# An antibody Fv against a VapC family toxin

The surface this binder covers is built from helices and neighbouring loops, and it mixes aromatic and aliphatic side chains with polar and charged ones. It belongs to a VapC family toxin from a type II toxin-antitoxin system of Prevotellaceae.

Target sequence: MNYLLDTNICVYFMRGKRNVAAKISEIGQEHFFISEMTLGELLYGAQCSDRPSENIRAVHVFCQYVTILPMANIWNEFAVQKAFLRKKGQLIEDADIIIGTTAIINNMVMVTENVKHIGRLNGIVVVNWMEK

The binder is an antibody Fv, made of the variable domains of a heavy chain (HC) and a light chain (LC).

Starting sequences: VH: QVQLQESGPGLVKPSETLSLTCTVSGFSMILNYWHWVRQAPGKGLEWLGVISFLGYTEYNTPFTSRLTISVDTSKNQFSLKLSSVTAADTAVYYCARQAESYFDHWGQGTLVTVSS VL: EIVLTQSPDFQSVTPKEKVTITCRASQSIGTDLHWYQQKPDQSPKLLIKHASTLVSGIPSRFSGSGSGTDFTLTINSLEAEDAATYYCQQYDGDEWTFGQGTKLEIK

This is the structural model for those sequences.
């Protein structure tokens, strides 16, 4: 089973929170993926931190433990998903649609705490590792 | 078994930099989170900071301007540098491994005295 | 910042008696409160994790309870080897903090 990690899950991994490191070790790191959008969000967070240089390096090392998926091939499906949500009056943030669409076109389970909003995407499979 | 061992000079002059290394043996540093905690003589435990195996760091607020923690996973080591030390920095320094939200392994501790 | 306040700072105790040490958090931390024992000239040793879970190998006379802001470490039928300083510790995702410690001595 292949998993696409939401940005917050990656932050938990980097900070040693919520036992994400144990999950990655147990399942095997070859099964974990992130969107290029998540990479951008992680780099932005590092730039805003107390130690930008150290934390940018940490993001680049983190990228060695996951596979980064391109955004270049998602835009047709992104448009379909966004139009679908708009017609239902259930729009979510564009970053979340981009990441969720990446999971859909690659047949991955998206790992997120935001099950309610991400779950609005048509055909997405989500899991919340923080829920019992 | 995981073992942690602090090493470095036991005496440091005021205004200089305190430098310590923790060597991890019997276990890989990968997918782990590594802490420094200190204890002034007769006082309680004080958390200094953490470094992940990725090099991500967090520091206790009073130390953010003076403290640098670094990691070298290829050598199974992580280190501490505390600049501009005073007598108030005299303490036993411990390295520790994080499990979940607590510390399950501690080094023996090493006393560092700041004195002229 | 979350402050952990232990009570008492010091207690002189008689063997085989029940001892209770408290830890109060300045704001709710759920059950993310852990207890350590530190004997003289030794490193801290984890006793209890997540408020009430006894660590493997720790004698059953040790127990913990509490949630939110108020936590208790109990030593049921104290033994001479339990003379030590006890610390609570928490991590809420921002900073790691310890209580100031409770020193137990044997009468």

Binder residues carry an HC or LC prefix, and numbering runs sequentially along each chain, not by an antibody scheme. Each mutant is made from and compared with the working design, the best sequence up to that point. Every structure here, like every rise, fall or lack of change in binding, is a computed estimate rather than a measurement.

## The heavy-chain loops

According to the prediction, HC Tyr33→Gln makes the binder worse at holding the target. This mutation in CDR-H1, the first heavy-chain binding loop, trades an aromatic ring for a flexible amide. Neither the start nor the mutant can be placed reliably on the target, so contacts cannot explain the drop.

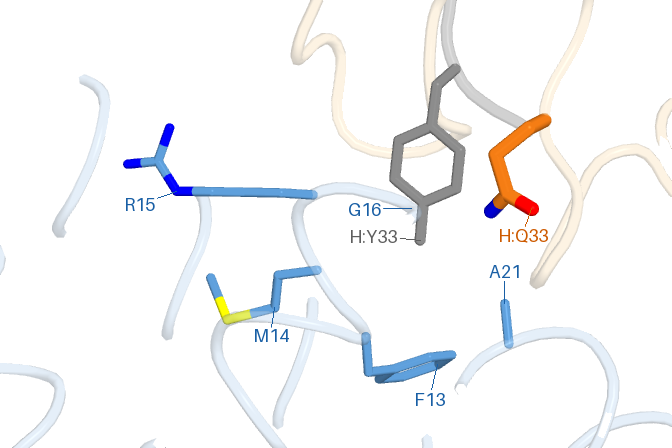
HC Tyr33→Gln, with the old side chain gray, the new one orange, and target Phe13, Met14, Arg15, Gly16 and Ala21 blue. Here and below, any dashes link polar atoms that lie close in one sampled model; only those that persist from model to model count as bonds in the text.

The sequence containing HC Leu54→Asp, in CDR-H2, is predicted to bind more loosely. A hydrophobic side chain gives way to a carboxylate, which is generally costly to bury. That may be the cause, but the binding geometry is uncertain both before and after.

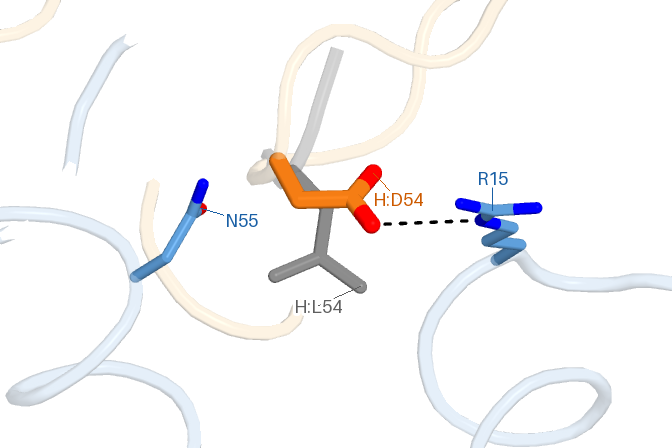
HC Leu54→Asp beside target Arg15 and Asn55, with the old binder laid onto the new pose.

Next door, the HC Phe53→Glu change hurts predicted binding. It removes a nonpolar ring and adds a negative charge. With no trustworthy placement for either version, we cannot tell which matters more.

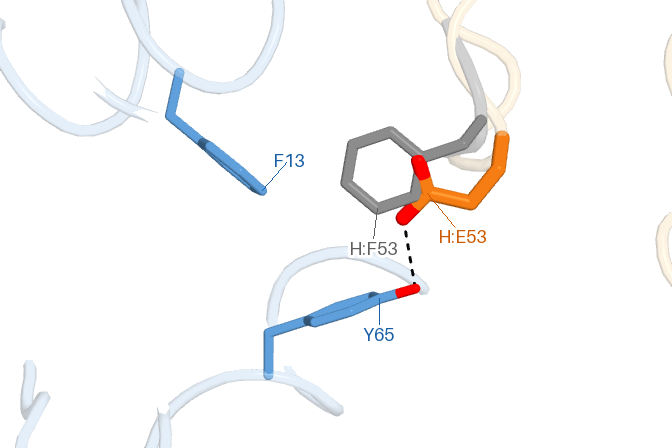
HC Phe53→Glu with target Phe13 and Tyr65.

Swapped into the working design, HC Glu100→Gln impairs modelled binding. This CDR-H3 mutation keeps the side chain's size and removes its charge. The charge may therefore be useful, although the modelled complexes are too uncertain to identify a partner for it.

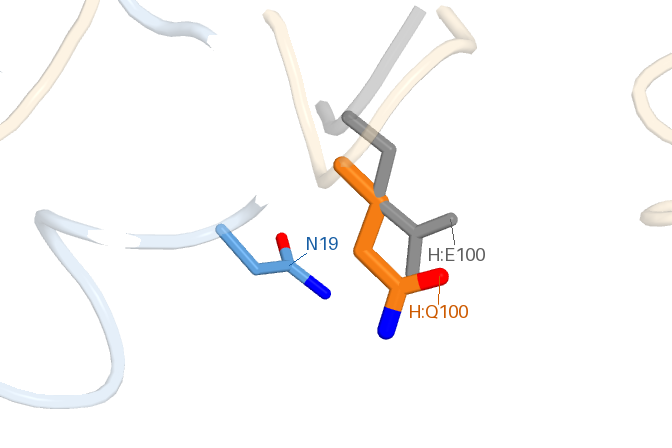
HC Glu100→Gln with target Asn19.

HC Tyr33→Trp is a predicted loss for binding. The docking remains unresolved, but since both glutamine and a larger aromatic fall short, tyrosine's particular shape or its hydroxyl may matter. The starting sequence is still the working design.

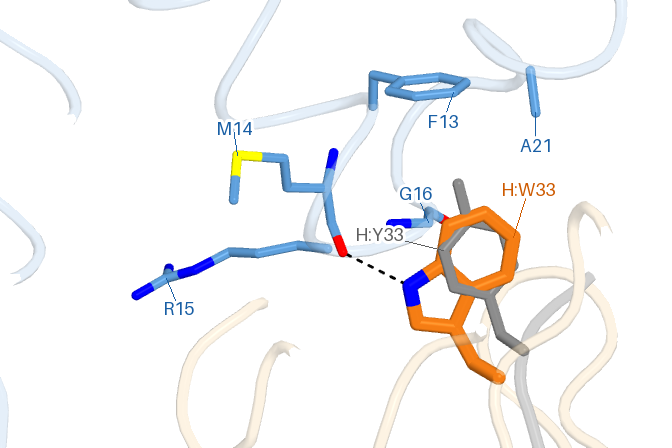
HC Tyr33→Trp with target Phe13 through Gly16 and Ala21.

## The third light-chain loop

By the prediction, LC Tyr91→Gly makes the binder far better at holding the target. With tyrosine at this CDR-L3 position, the Fv has no dependable placement. With glycine it settles onto the target, and LC Gly91 forms a backbone hydrogen bond to target Lys17.

Glycine has no side chain to offer, so a reasonable inference is that the bulky ring obstructs the approach, or that the loop needs glycine's conformational freedom. This mutant becomes the working design.

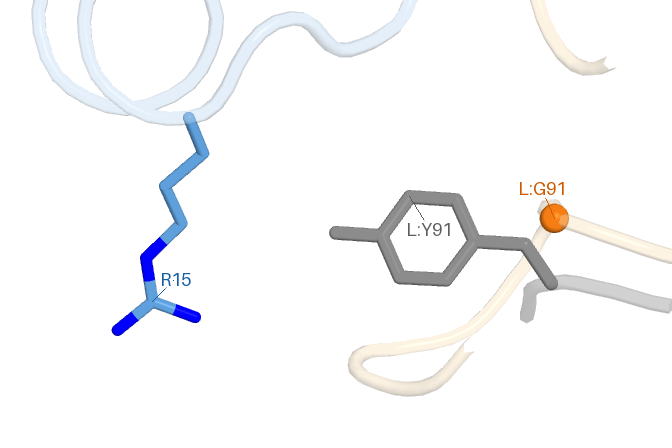
LC Tyr91→Gly with target Arg15.

The sequence containing LC Gly91→Pro is expected to bind less tightly. The backbone hydrogen bond to target Lys17 is present in both versions, so the contacts do not account for the difference. Proline adds bulk and restricts the backbone, which fits the idea that this position needs to be small or flexible. Glycine stays.

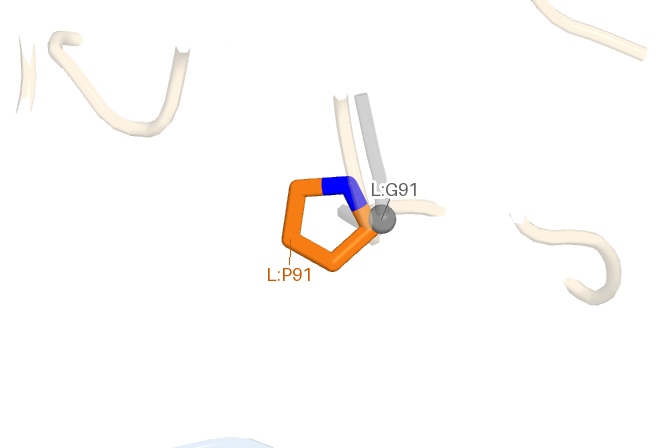
LC Gly91→Pro, with no target residue near enough to be drawn.

## CDR-H1 and CDR-H2 around target Phe13

The HC Phe53→Met change greatly hurts computed binding. In the working design, the phenyl ring rests against target Phe13 and Tyr65, whereas methionine finds no lasting contact. The damage spreads along CDR-H2: HC Leu54 loses touch with target Met14, and HC Tyr56 with target Ala58.

Methionine is hydrophobic, yet like glutamate it is a poor substitute. This suggests that a rigid, flat ring is needed, both to meet the target's aromatics and to hold the loop in place. Phenylalanine is kept.

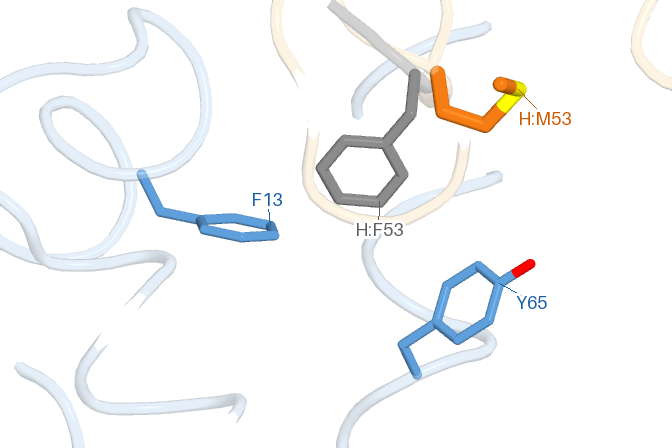
HC Phe53→Met with target Phe13 and Tyr65.

Introduced into the working design, HC Asn32→Gln does not appreciably alter predicted binding. Neither amide engages the target consistently from this CDR-H1 position, so the extra methylene probably has little to act on. The mutation is not carried forward.

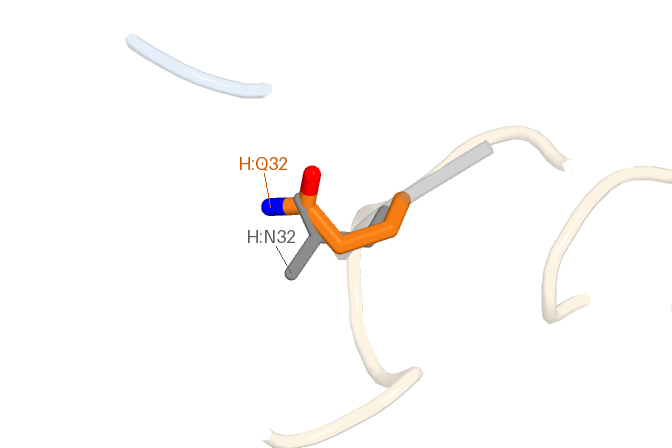
HC Asn32→Gln, with no target residue close enough to appear.

HC Tyr33→Phe is a loss for modelled binding. Both rings lie against target Arg15, Gly16 and Ala21, but only tyrosine forms a hydrogen bond to the backbone of target Phe13. Because the side chains differ only by a hydroxyl, that bond is the likely explanation. It also fits the glutamine and tryptophan mutants, since neither presents a hydroxyl at the tip of a ring. Tyrosine remains.

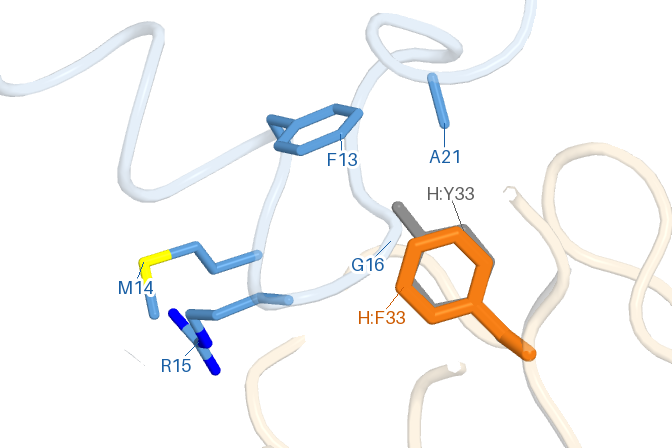
HC Tyr33→Phe with target Phe13 through Gly16 and Ala21.

According to the prediction, HC Leu31→Tyr gives the binder a better hold on the target. Leucine at this CDR-H1 position touches target Phe13 and Ser25. Tyrosine keeps those contacts, reaches target Ile24 and Tyr65, and hydrogen-bonds to target Gln29. Elsewhere, HC Thr57 gains a backbone hydrogen bond to target Asn55.

The longer side chain seems to suit a nonpolar patch with a polar edge, covering the patch with its ring and meeting the edge with its hydroxyl. HC Tyr31 joins LC Gly91 in the working design.

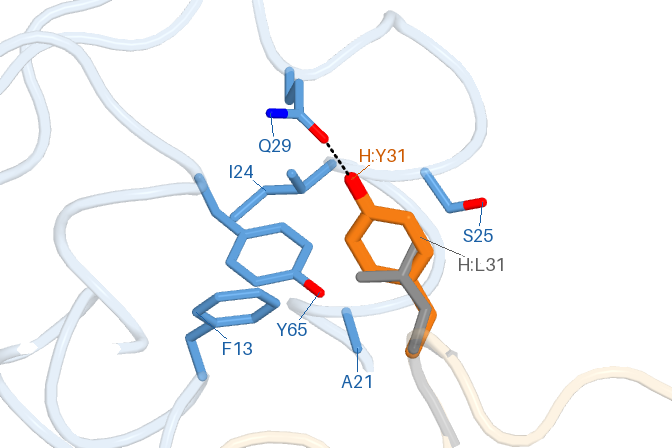
HC Leu31→Tyr with target Phe13, Ala21, Ile24, Ser25, Gln29 and Tyr65.

The sequence containing HC Asn32→Gln, now next to HC Tyr31, is predicted to bind about as tightly as the working design. A new neighbour can change a mutation's effect, but here both amides still lack a stable partner on the target. Asparagine is retained.

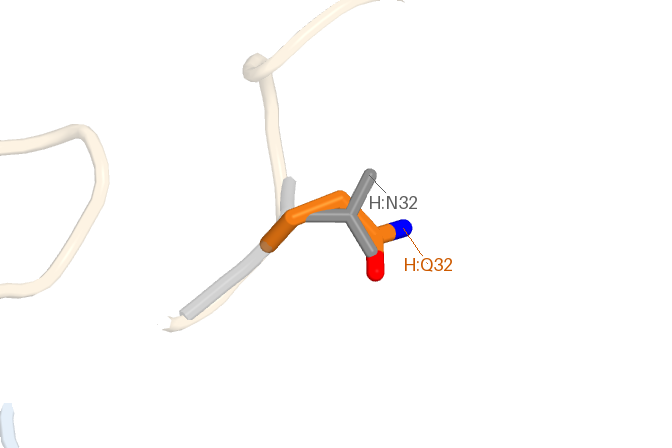
HC Asn32→Gln, with no target residue within drawing range.

## CDR-H2 around target Asn55

The HC Tyr56→His change is roughly neutral for predicted binding. Tyrosine sits against target Met14, Arg15, Asn55 and Ala58. The smaller histidine ring still meets target Met14 and Arg15 and hydrogen-bonds to target Asn55, but no longer reaches target Ala58.

Farther away, LC Asp92 gains a salt bridge with target Arg18, while HC Thr57 loses its backbone bond to target Asn55 and HC Glu58 stops packing against target Arg15. These gains and losses plausibly cancel, and the working design keeps tyrosine.

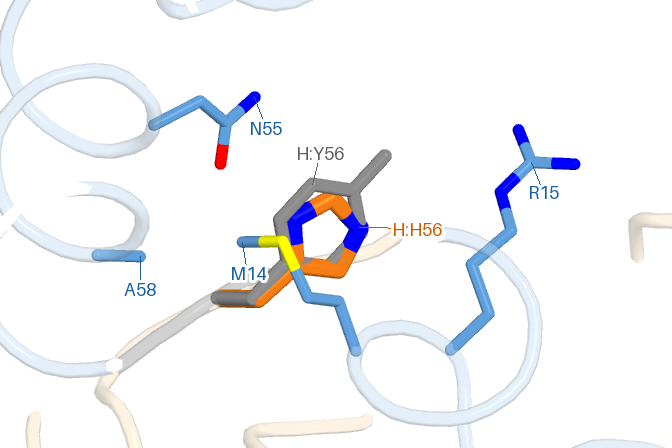
HC Tyr56→His with target Met14, Arg15, Asn55 and Ala58.

Swapped into the working design, HC Thr57→Ala boosts predicted binding. Threonine hydrogen-bonds to target Glu54 and has a backbone bond to target Asn55. Alanine makes no persistent contact, and HC Tyr59 also loses its hydrogen bond to target Glu54.

The contacts show only losses, so they do not explain the improvement. Perhaps these bonds barely repay the cost of displacing water, or alanine lets the loop sit more comfortably. The mutation is carried forward.

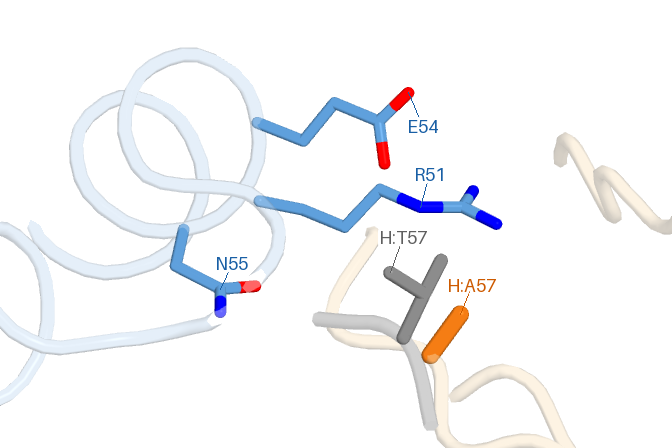
HC Thr57→Ala with target Arg51, Glu54 and Asn55.

## The interface as a whole

The highest-ranked variant combines LC Tyr91→Gly, HC Leu31→Tyr and HC Thr57→Ala. It is predicted to bind far better than the start, and its interface is modelled with confidence.

Final sequences: VH: QVQLQESGPGLVKPSETLSLTCTVSGFSMIYNYWHWVRQAPGKGLEWLGVISFLGYAEYNTPFTSRLTISVDTSKNQFSLKLSSVTAADTAVYYCARQAESYFDHWGQGTLVTVSS VL: EIVLTQSPDFQSVTPKEKVTITCRASQSIGTDLHWYQQKPDQSPKLLIKHASTLVSGIPSRFSGSGSGTDFTLTINSLEAEDAATYYCQQGDGDEWTFGQGTKLEIK

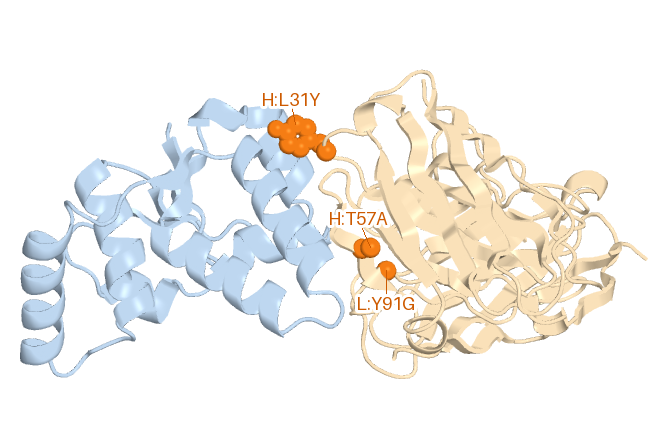
The final complex, with the target pale blue, the binder pale orange, and the side chains that differ from the start as orange spheres.

The predictions favor aromatic and nonpolar side chains over target Phe13 and Tyr65. HC Tyr31 and HC Phe53 supply the rings, HC Ile30 adds contact with target Tyr65, and HC Leu54 extends the cluster to target Met14, Val61 and Phe62. Tyrosine is preferred at HC 31 and HC 33, where it can also hydrogen-bond to target Gln29 and the backbone of target Phe13, respectively.

Polar contacts surround this core, though most are not tested by mutation. HC Glu58 and LC Asp94 form salt bridges with target Arg15. Hydrogen bonds link HC Gln98 to target Gly16, LC Gly91 and LC Gly93 to target Lys17, and HC Tyr59 and the framework residues HC Thr64 and HC Leu67 to target Arg51.

The predictions also favor small residues, with glycine over tyrosine or proline at LC 91 and alanine over threonine at HC 57. They tolerate either amide at HC 32 and tyrosine or histidine at HC 56. They argue against losing the ring at HC 53 or the hydroxyl at HC 33 and, on less certain structural grounds, against placing acids at HC 53 and HC 54 or neutralizing HC Glu100.